Side-chain replacements in a minibinder against a Bacillota helix-turn-helix protein

The target is a helix-turn-helix protein from Bacillota: MSFKKVNEKLEINKRLKNDTELKKAYDEAQREYEIVKQLVKMRNEMGLSQSDVAKKSGLTQQMVSRIETVDNSPTLKNFIKYIDSVGLEIKIVKKTEGMEYSKV

The starting design is a 66-residue minibinder: SIRENRVELKAELIRLIGELQAEVASLERRVAAAGDTDEPLLEETPEVKQQINFLRNFADRVTAAL

Backbone model:
């Protein structure tokens, strides 16, 4: 089930329209889930098991599983170990200024 | 009120978690019947489990906010 359908079933926009604190928390949690979902897809496309990732990263298989089930937020150090073990890298880029750019 | 909306949201989260748990149980029975050769069923089960963990963790945050 997609998160679009989860949000519709919960009526999350209606229920949280006046609850800025929980709305922010919900959106942050959803973004984390979506990132991890893509990472698992990429690991599978590379033919790597969770055991393979644990061996290459030095993480326990339990920790790899917890990262991939969004059980809790990993430390930055453990997240980087995971990323390196699946042959990925992290790039930091500025948001595009021209997205809503207006000049007189 | 915000508190009443949070109580109602927690109830809906618990209900949706129950629906997804039933879906996992159904998927796991189908995987057992098909053996390990049905890759689409094997891929669907981990995704539904991720959704359950997300909803459980968020329900805990709602409870803490009550």
């Amino acid at each position: 089930m997609s998160f679009k359908k989860v949000n519709e079933k919960l009526e999350i926009n209606k229920r949280l329209k006046n609850d800025t604190e929980l709305k922010k928390a919900y959106d942050e949690a959803q973004r984390e889930y979506e990132i991890v979902k893509q990472l698992v897809k990429m690991r599978n496309e590379m033919g790597l098991s969770q055991s393979d990732v644990a061996k290459k990263s030095g993480l326990t298989q339990q920790m790899v599983s917890r990262i991939e089930t969004v059980d809790n937020s990993p430390t930055l150090k453990n997240f980087i170990k995971y990323i390196d073990s699946v042959g990925l890298e992290i790039k930091i880029v500025k948001k595009t200024e021209g997205m809503e750019y207006s000049k007189v | 009120s915000i508190r009443e909306n949070r109580v109602e949201l927690k109830a809906e989260l618990i209900r949706l978690i129950g629906e997804l748990q039933a879906e996992v149980a159904s998927l796991e029975r189908r995987v057992a019947a098909a053996g390990d050769t049905d890759e689409p069923l094997l891929e669907e089960t981990p995704e539904v489990k991720q959704q359950i963990n997300f909803l459980r963790n968020f329900a805990d945050r709602v409870t803490a906010a009550l």

Two binder helices meet a largely helical site. On the first, Leu9, Leu13 and Leu16 cover a nonpolar patch around target Leu10 and Ile12, flanked by salt bridges. On the second, Phe54 and Phe58 lie against target Tyr26 and its neighbours, while binder Gln50, Asn53 and Asn57 hydrogen-bond to the target backbone from Glu68 to Asp71. All structures and effects described here come from computation, not experiment. Each candidate is built from and compared with the reference, the best design so far.

The first candidate combines Glu8→Gln and Phe58→Leu. Predicted binding to the target is reduced. Gln8 gives up a salt bridge to target Arg15, and Leu58 reaches only target Tyr26, whereas the phenyl ring also covers Leu22 and Ala25. Either loss could contribute, and neither replacement is kept.

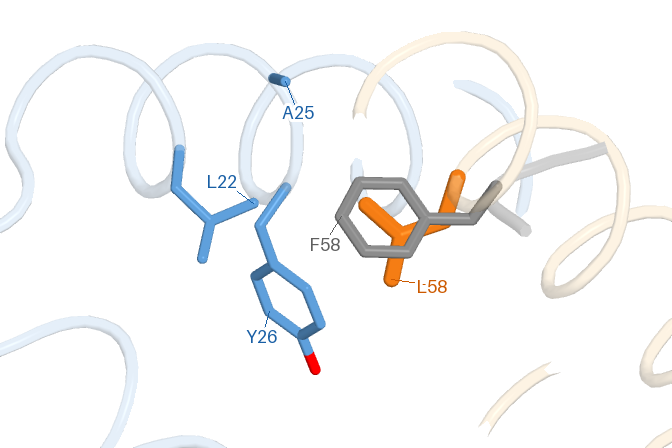
Phe58→Leu, with the old side chain in gray, the new one in orange and target Leu22, Ala25 and Tyr26 in blue. Each close-up shows one of several predicted models, with close polar atoms joined by dashes; the description keeps to bonds found in a majority of the models.

With Phe58→Leu alone, computed binding goes down. The smaller side chain again loses target Leu22 and Ala25, suggesting that this design needs the broad ring to span the nonpolar surface. The starting design remains the reference.

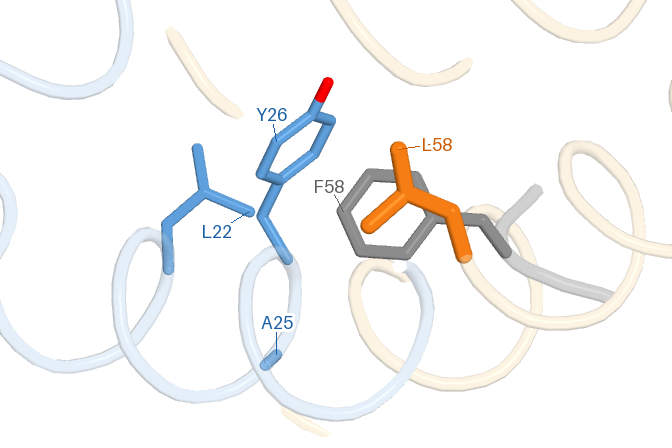
Phe58→Leu beside target Leu22, Ala25 and Tyr26.

A candidate carrying Arg15→Asp and Glu47→Gln is compared with the reference, and its predicted binding is judged equivalent. Binder Arg15 only grazes target Lys9, and aspartate makes no lasting contact. Gln47 forfeits the salt bridge to target Lys37. Like every candidate that merely ties, this one is set aside.

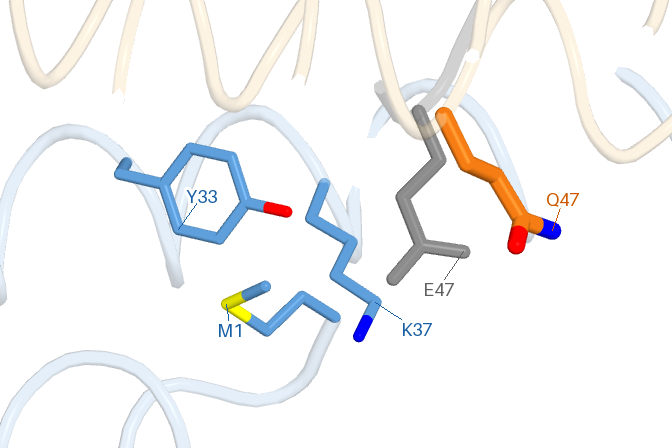
Glu47→Gln with target Met1, Tyr33 and Lys37.

The Glu47→Ser replacement seems to do nothing to modelled binding. Serine holds no contact with the target, so the bridge to target Lys37 appears dispensable, perhaps because pairing surface charges barely repays the cost of displacing their water.

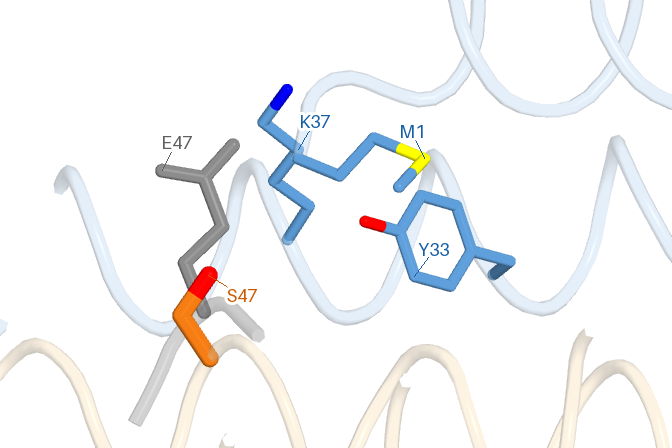
Glu47→Ser with target Met1, Tyr33 and Lys37.

After Ile2→Val and Arg61→Lys, the modelled interface is plausibly as stable as before. Both replacements conserve the chemistry of marginal contacts: position 2 still brushes target Asp19, and position 61 target Ala25.

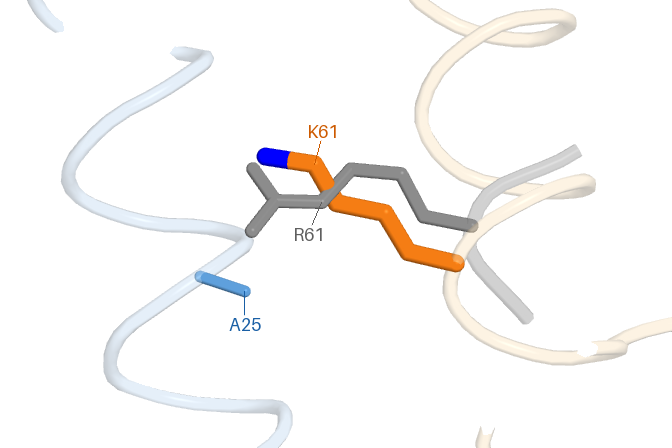
Arg61→Lys near target Ala25.

Predicted binding after Ile2→Leu and Arg15→Gln is essentially unchanged. Leu2 settles against target Asp19, while Gln15 loses a faint contact with target Lys9. A nonpolar side chain probably gains little from a charged loop residue.

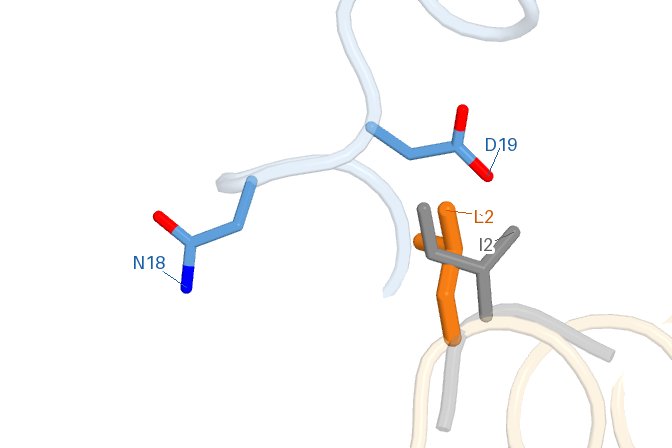
Ile2→Leu beside target Asn18 and Asp19.

With Glu43→Asn and Pro46→Ile, computed binding goes up. Neither original residue engages the target consistently, but Asn43 hydrogen-bonds to target Asn44 and Ile46 rests on target Val40. Removing proline may also steady the second helix. The interface extends even as binder Glu8 loses its bridge to target Arg15. This comparison cannot divide the credit, and both replacements enter the reference.

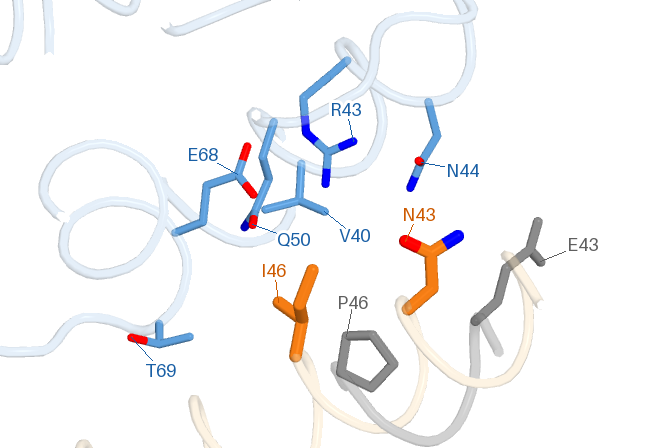
Pro46→Ile and Glu43→Asn with target Val40, Arg43, Asn44 and nearby residues.

Set against this reference, the Asn43→Ser candidate is judged equivalent in predicted binding. The serine hydroxyl preserves the hydrogen bond to target Asn44, so either small polar residue appears to serve. Asn43 stays.

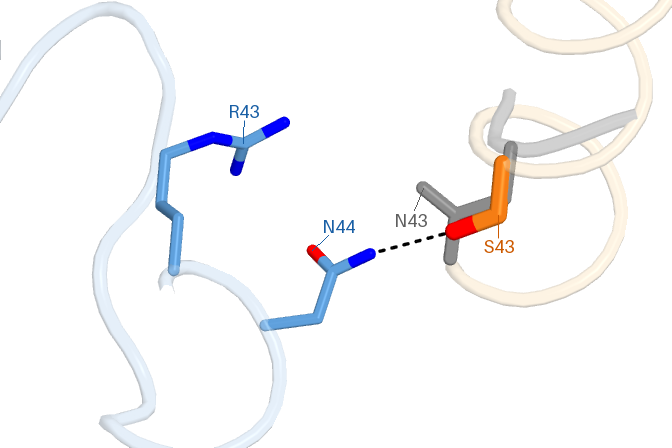
Asn43→Ser beside target Arg43 and Asn44.

The Ala65→Leu replacement seems to help modelled binding. Near the end of the second helix, alanine scarcely reaches target Glu21 and Leu22, whereas leucine lies against both. The added nonpolar contact apparently outweighs losses nearby, where binder Arg6 and Val62 release target Leu22 and Arg6 loses its bridge to target Glu21. Leu65 is carried forward.

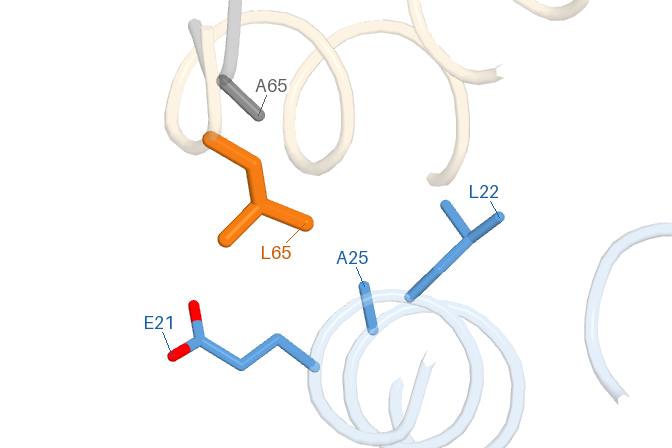
Ala65→Leu with target Glu21, Leu22 and Ala25.

After Asp38→Ser and Phe58→Leu, the computed interface is plausibly as stable as before. Position 38 sits in a binder loop and engages the target in neither form. Leu58 keeps target Tyr26 but loses Ile12, Leu22 and Ala25. New contacts between binder Asn5 and target Arg15 may compensate, or the extended interface may depend less on the ring. The reference retains Asp38 and Phe58.

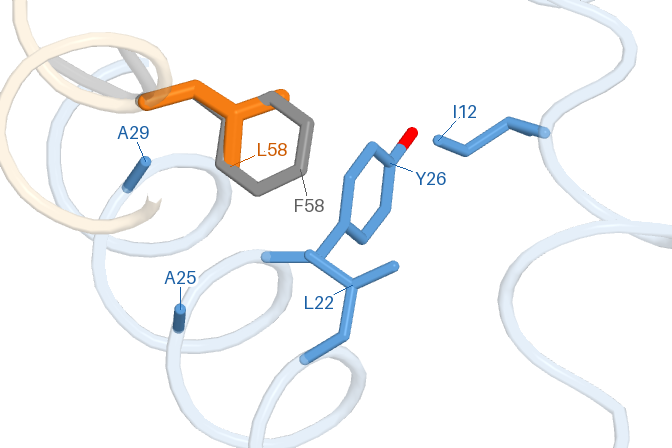
Phe58→Leu among target Ile12, Leu22, Ala25, Tyr26 and Ala29.

Binding after Gln51→Trp is predicted to be about the same. Glutamine touches target Phe3, while the larger indole meets target Lys5, Lys9 and Tyr33 and hydrogen-bonds to target Glu8. However, binder Leu13 loses target Leu10, and binder Leu16 loses target Met1 and Val6. The bulk seems to trade one set of contacts for another, and Gln51 stays.

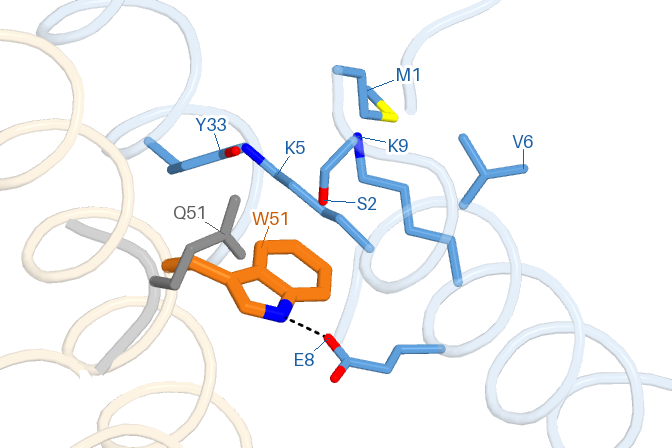
Gln51→Trp with target residues including Lys5, Glu8, Lys9 and Tyr33.

With Asn53→Gly, predicted binding goes up. Asparagine hydrogen-bonds to the backbone of target Thr69 and leans on target Val70, and glycine hardly touches either. These losses do not explain the result. Removing the side chain may let the helix sit closer, consistent with a new hydrogen bond from binder Gln50 to the backbone of target Val36. Gly53 joins the reference.

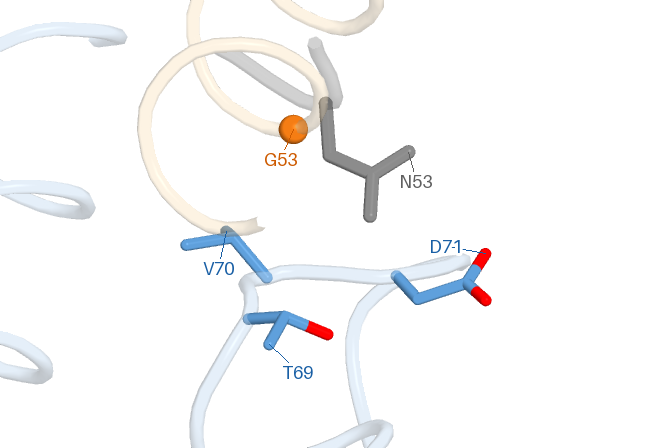
Asn53→Gly beside target Thr69, Val70 and Asp71.

The Arg61→Leu candidate is judged equivalent to the reference in computed binding. Here Arg61 lies against target Ala25 and Glu28 and forms salt bridges with target Glu28 and Glu32. Leucine retains the packing without the bridges, whose loss may be offset by a new one between binder Arg56 and target Asp71. Arg61 is retained.

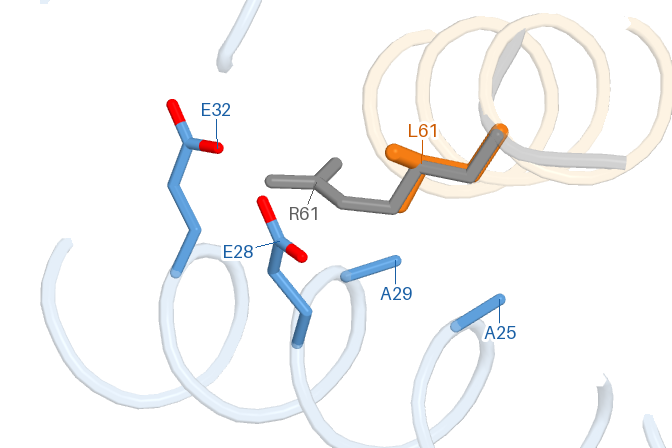
Arg61→Leu with target Ala25, Glu28, Ala29 and Glu32.

Together, Asn43→Glu and Gln50→Ala seem to make no difference to predicted binding. Glu43 keeps the hydrogen bond to target Asn44 and adds a salt bridge to target Arg43. Ala50 still touches target Tyr33 and Thr69 but loses the hydrogen bonds to the backbone of target Val36 and Glu68. Gain and loss may cancel, and neither replacement is adopted.

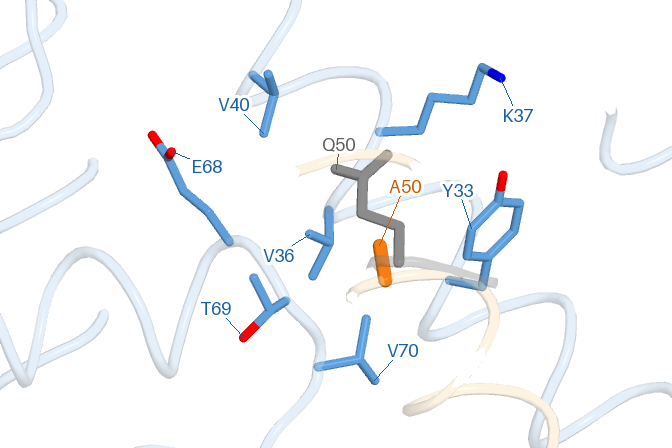
Gln50→Ala with target residues including Tyr33, Val36, Glu68 and Thr69.

After Leu55→Pro, the interface is predicted to be far less stable. The contact with target Val6 disappears, as do more distant ones, including that of binder Asn43 with target Asn44. Proline lacks the backbone hydrogen-bond donor that a helix needs, so it probably distorts the second helix. Leu55 stays.

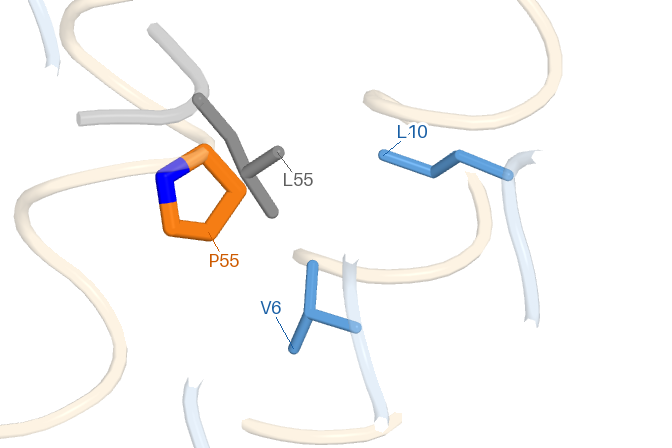
Leu55→Pro near target Val6 and Leu10.

Computed binding after Leu20→Ala and Phe58→Glu is greatly reduced. Ala20, on the first helix, no longer reaches target Met1. Glu58 touches target Tyr26 and hydrogen-bonds to its backbone but abandons target Ile12, Leu22 and Ala25. A charge in this nonpolar patch is probably costly, although its effect is not isolated. Both replacements are discarded.

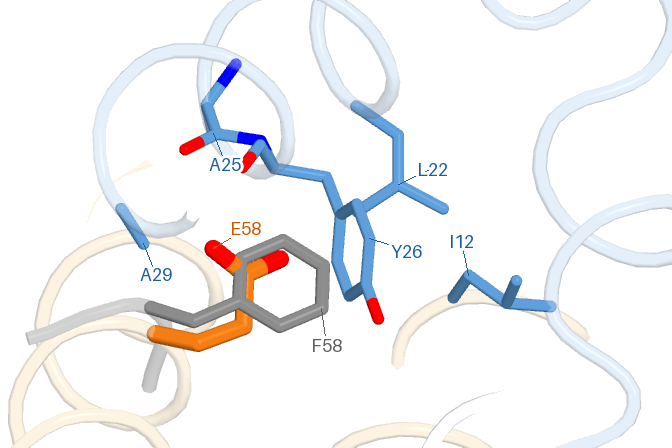
Phe58→Glu among target Ile12, Leu22, Ala25, Tyr26 and Ala29.

With Lys49→Gln and Phe58→Leu, modelled binding stays put. Gln49 rests on target Thr69 as lysine does, suggesting that this contact needs no charge. Leu58 again keeps only target Tyr26, while binder Asn5 gains possibly compensating hydrogen bonds to target Arg15. The reference is unchanged.

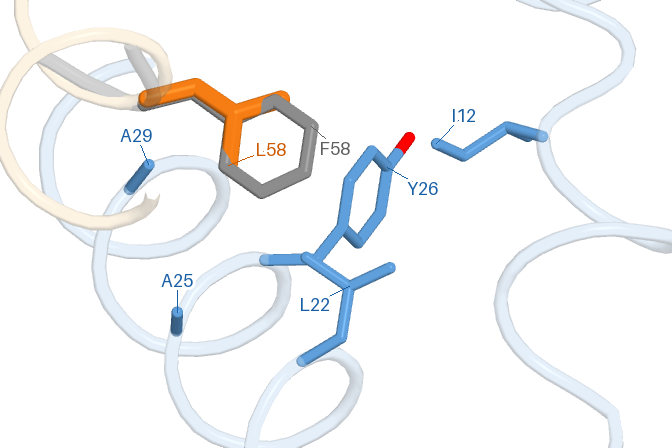
Phe58→Leu with target Ile12, Leu22, Ala25, Tyr26 and Ala29.

The best design of the series carries Glu43→Asn, Pro46→Ile, Asn53→Gly and Ala65→Leu. Its interface is modelled with confidence, and its predicted binding is far better than that of the starting design.

Its sequence is: SIRENRVELKAELIRLIGELQAEVASLERRVAAAGDTDEPLLNETIEVKQQIGFLRNFADRVTALL

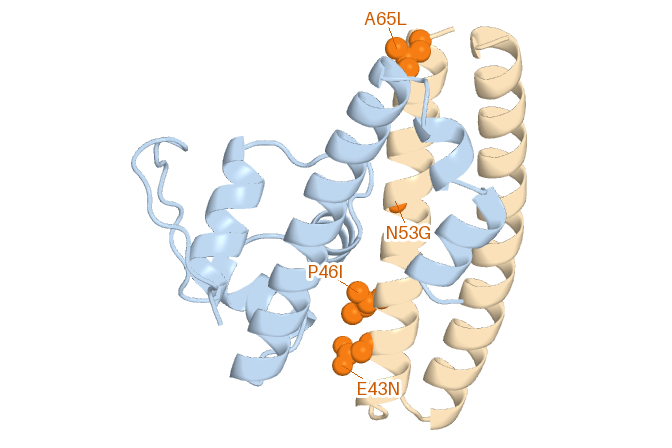
The final complex, with the target in pale blue, the binder in pale orange and side chains that differ from the start as orange spheres.

Against this target, the predictions favour a nonpolar core. Binder Leu9, Leu13, Leu16, Leu20 and Leu55 cover the target's N-terminal region, and binder Phe54 and Phe58 flank target Tyr26. Phenylalanine is the safest choice at position 58, since leucine ties only in paired replacements on the extended interface. The favoured designs also engage the target at both ends of the second helix, with a hydrogen-bonding residue at 43 together with isoleucine at 46, and leucine at 65. Between them, glycine is preferred to asparagine at 53, beside target Thr69 and Val70.

The salt bridges from binder positions 47 and 61 appear optional, and extra bulk at 51 brings no net predicted gain. The predictions most strongly disfavour proline at 55, and a negative charge at 58 combined with a shortened side chain at 20.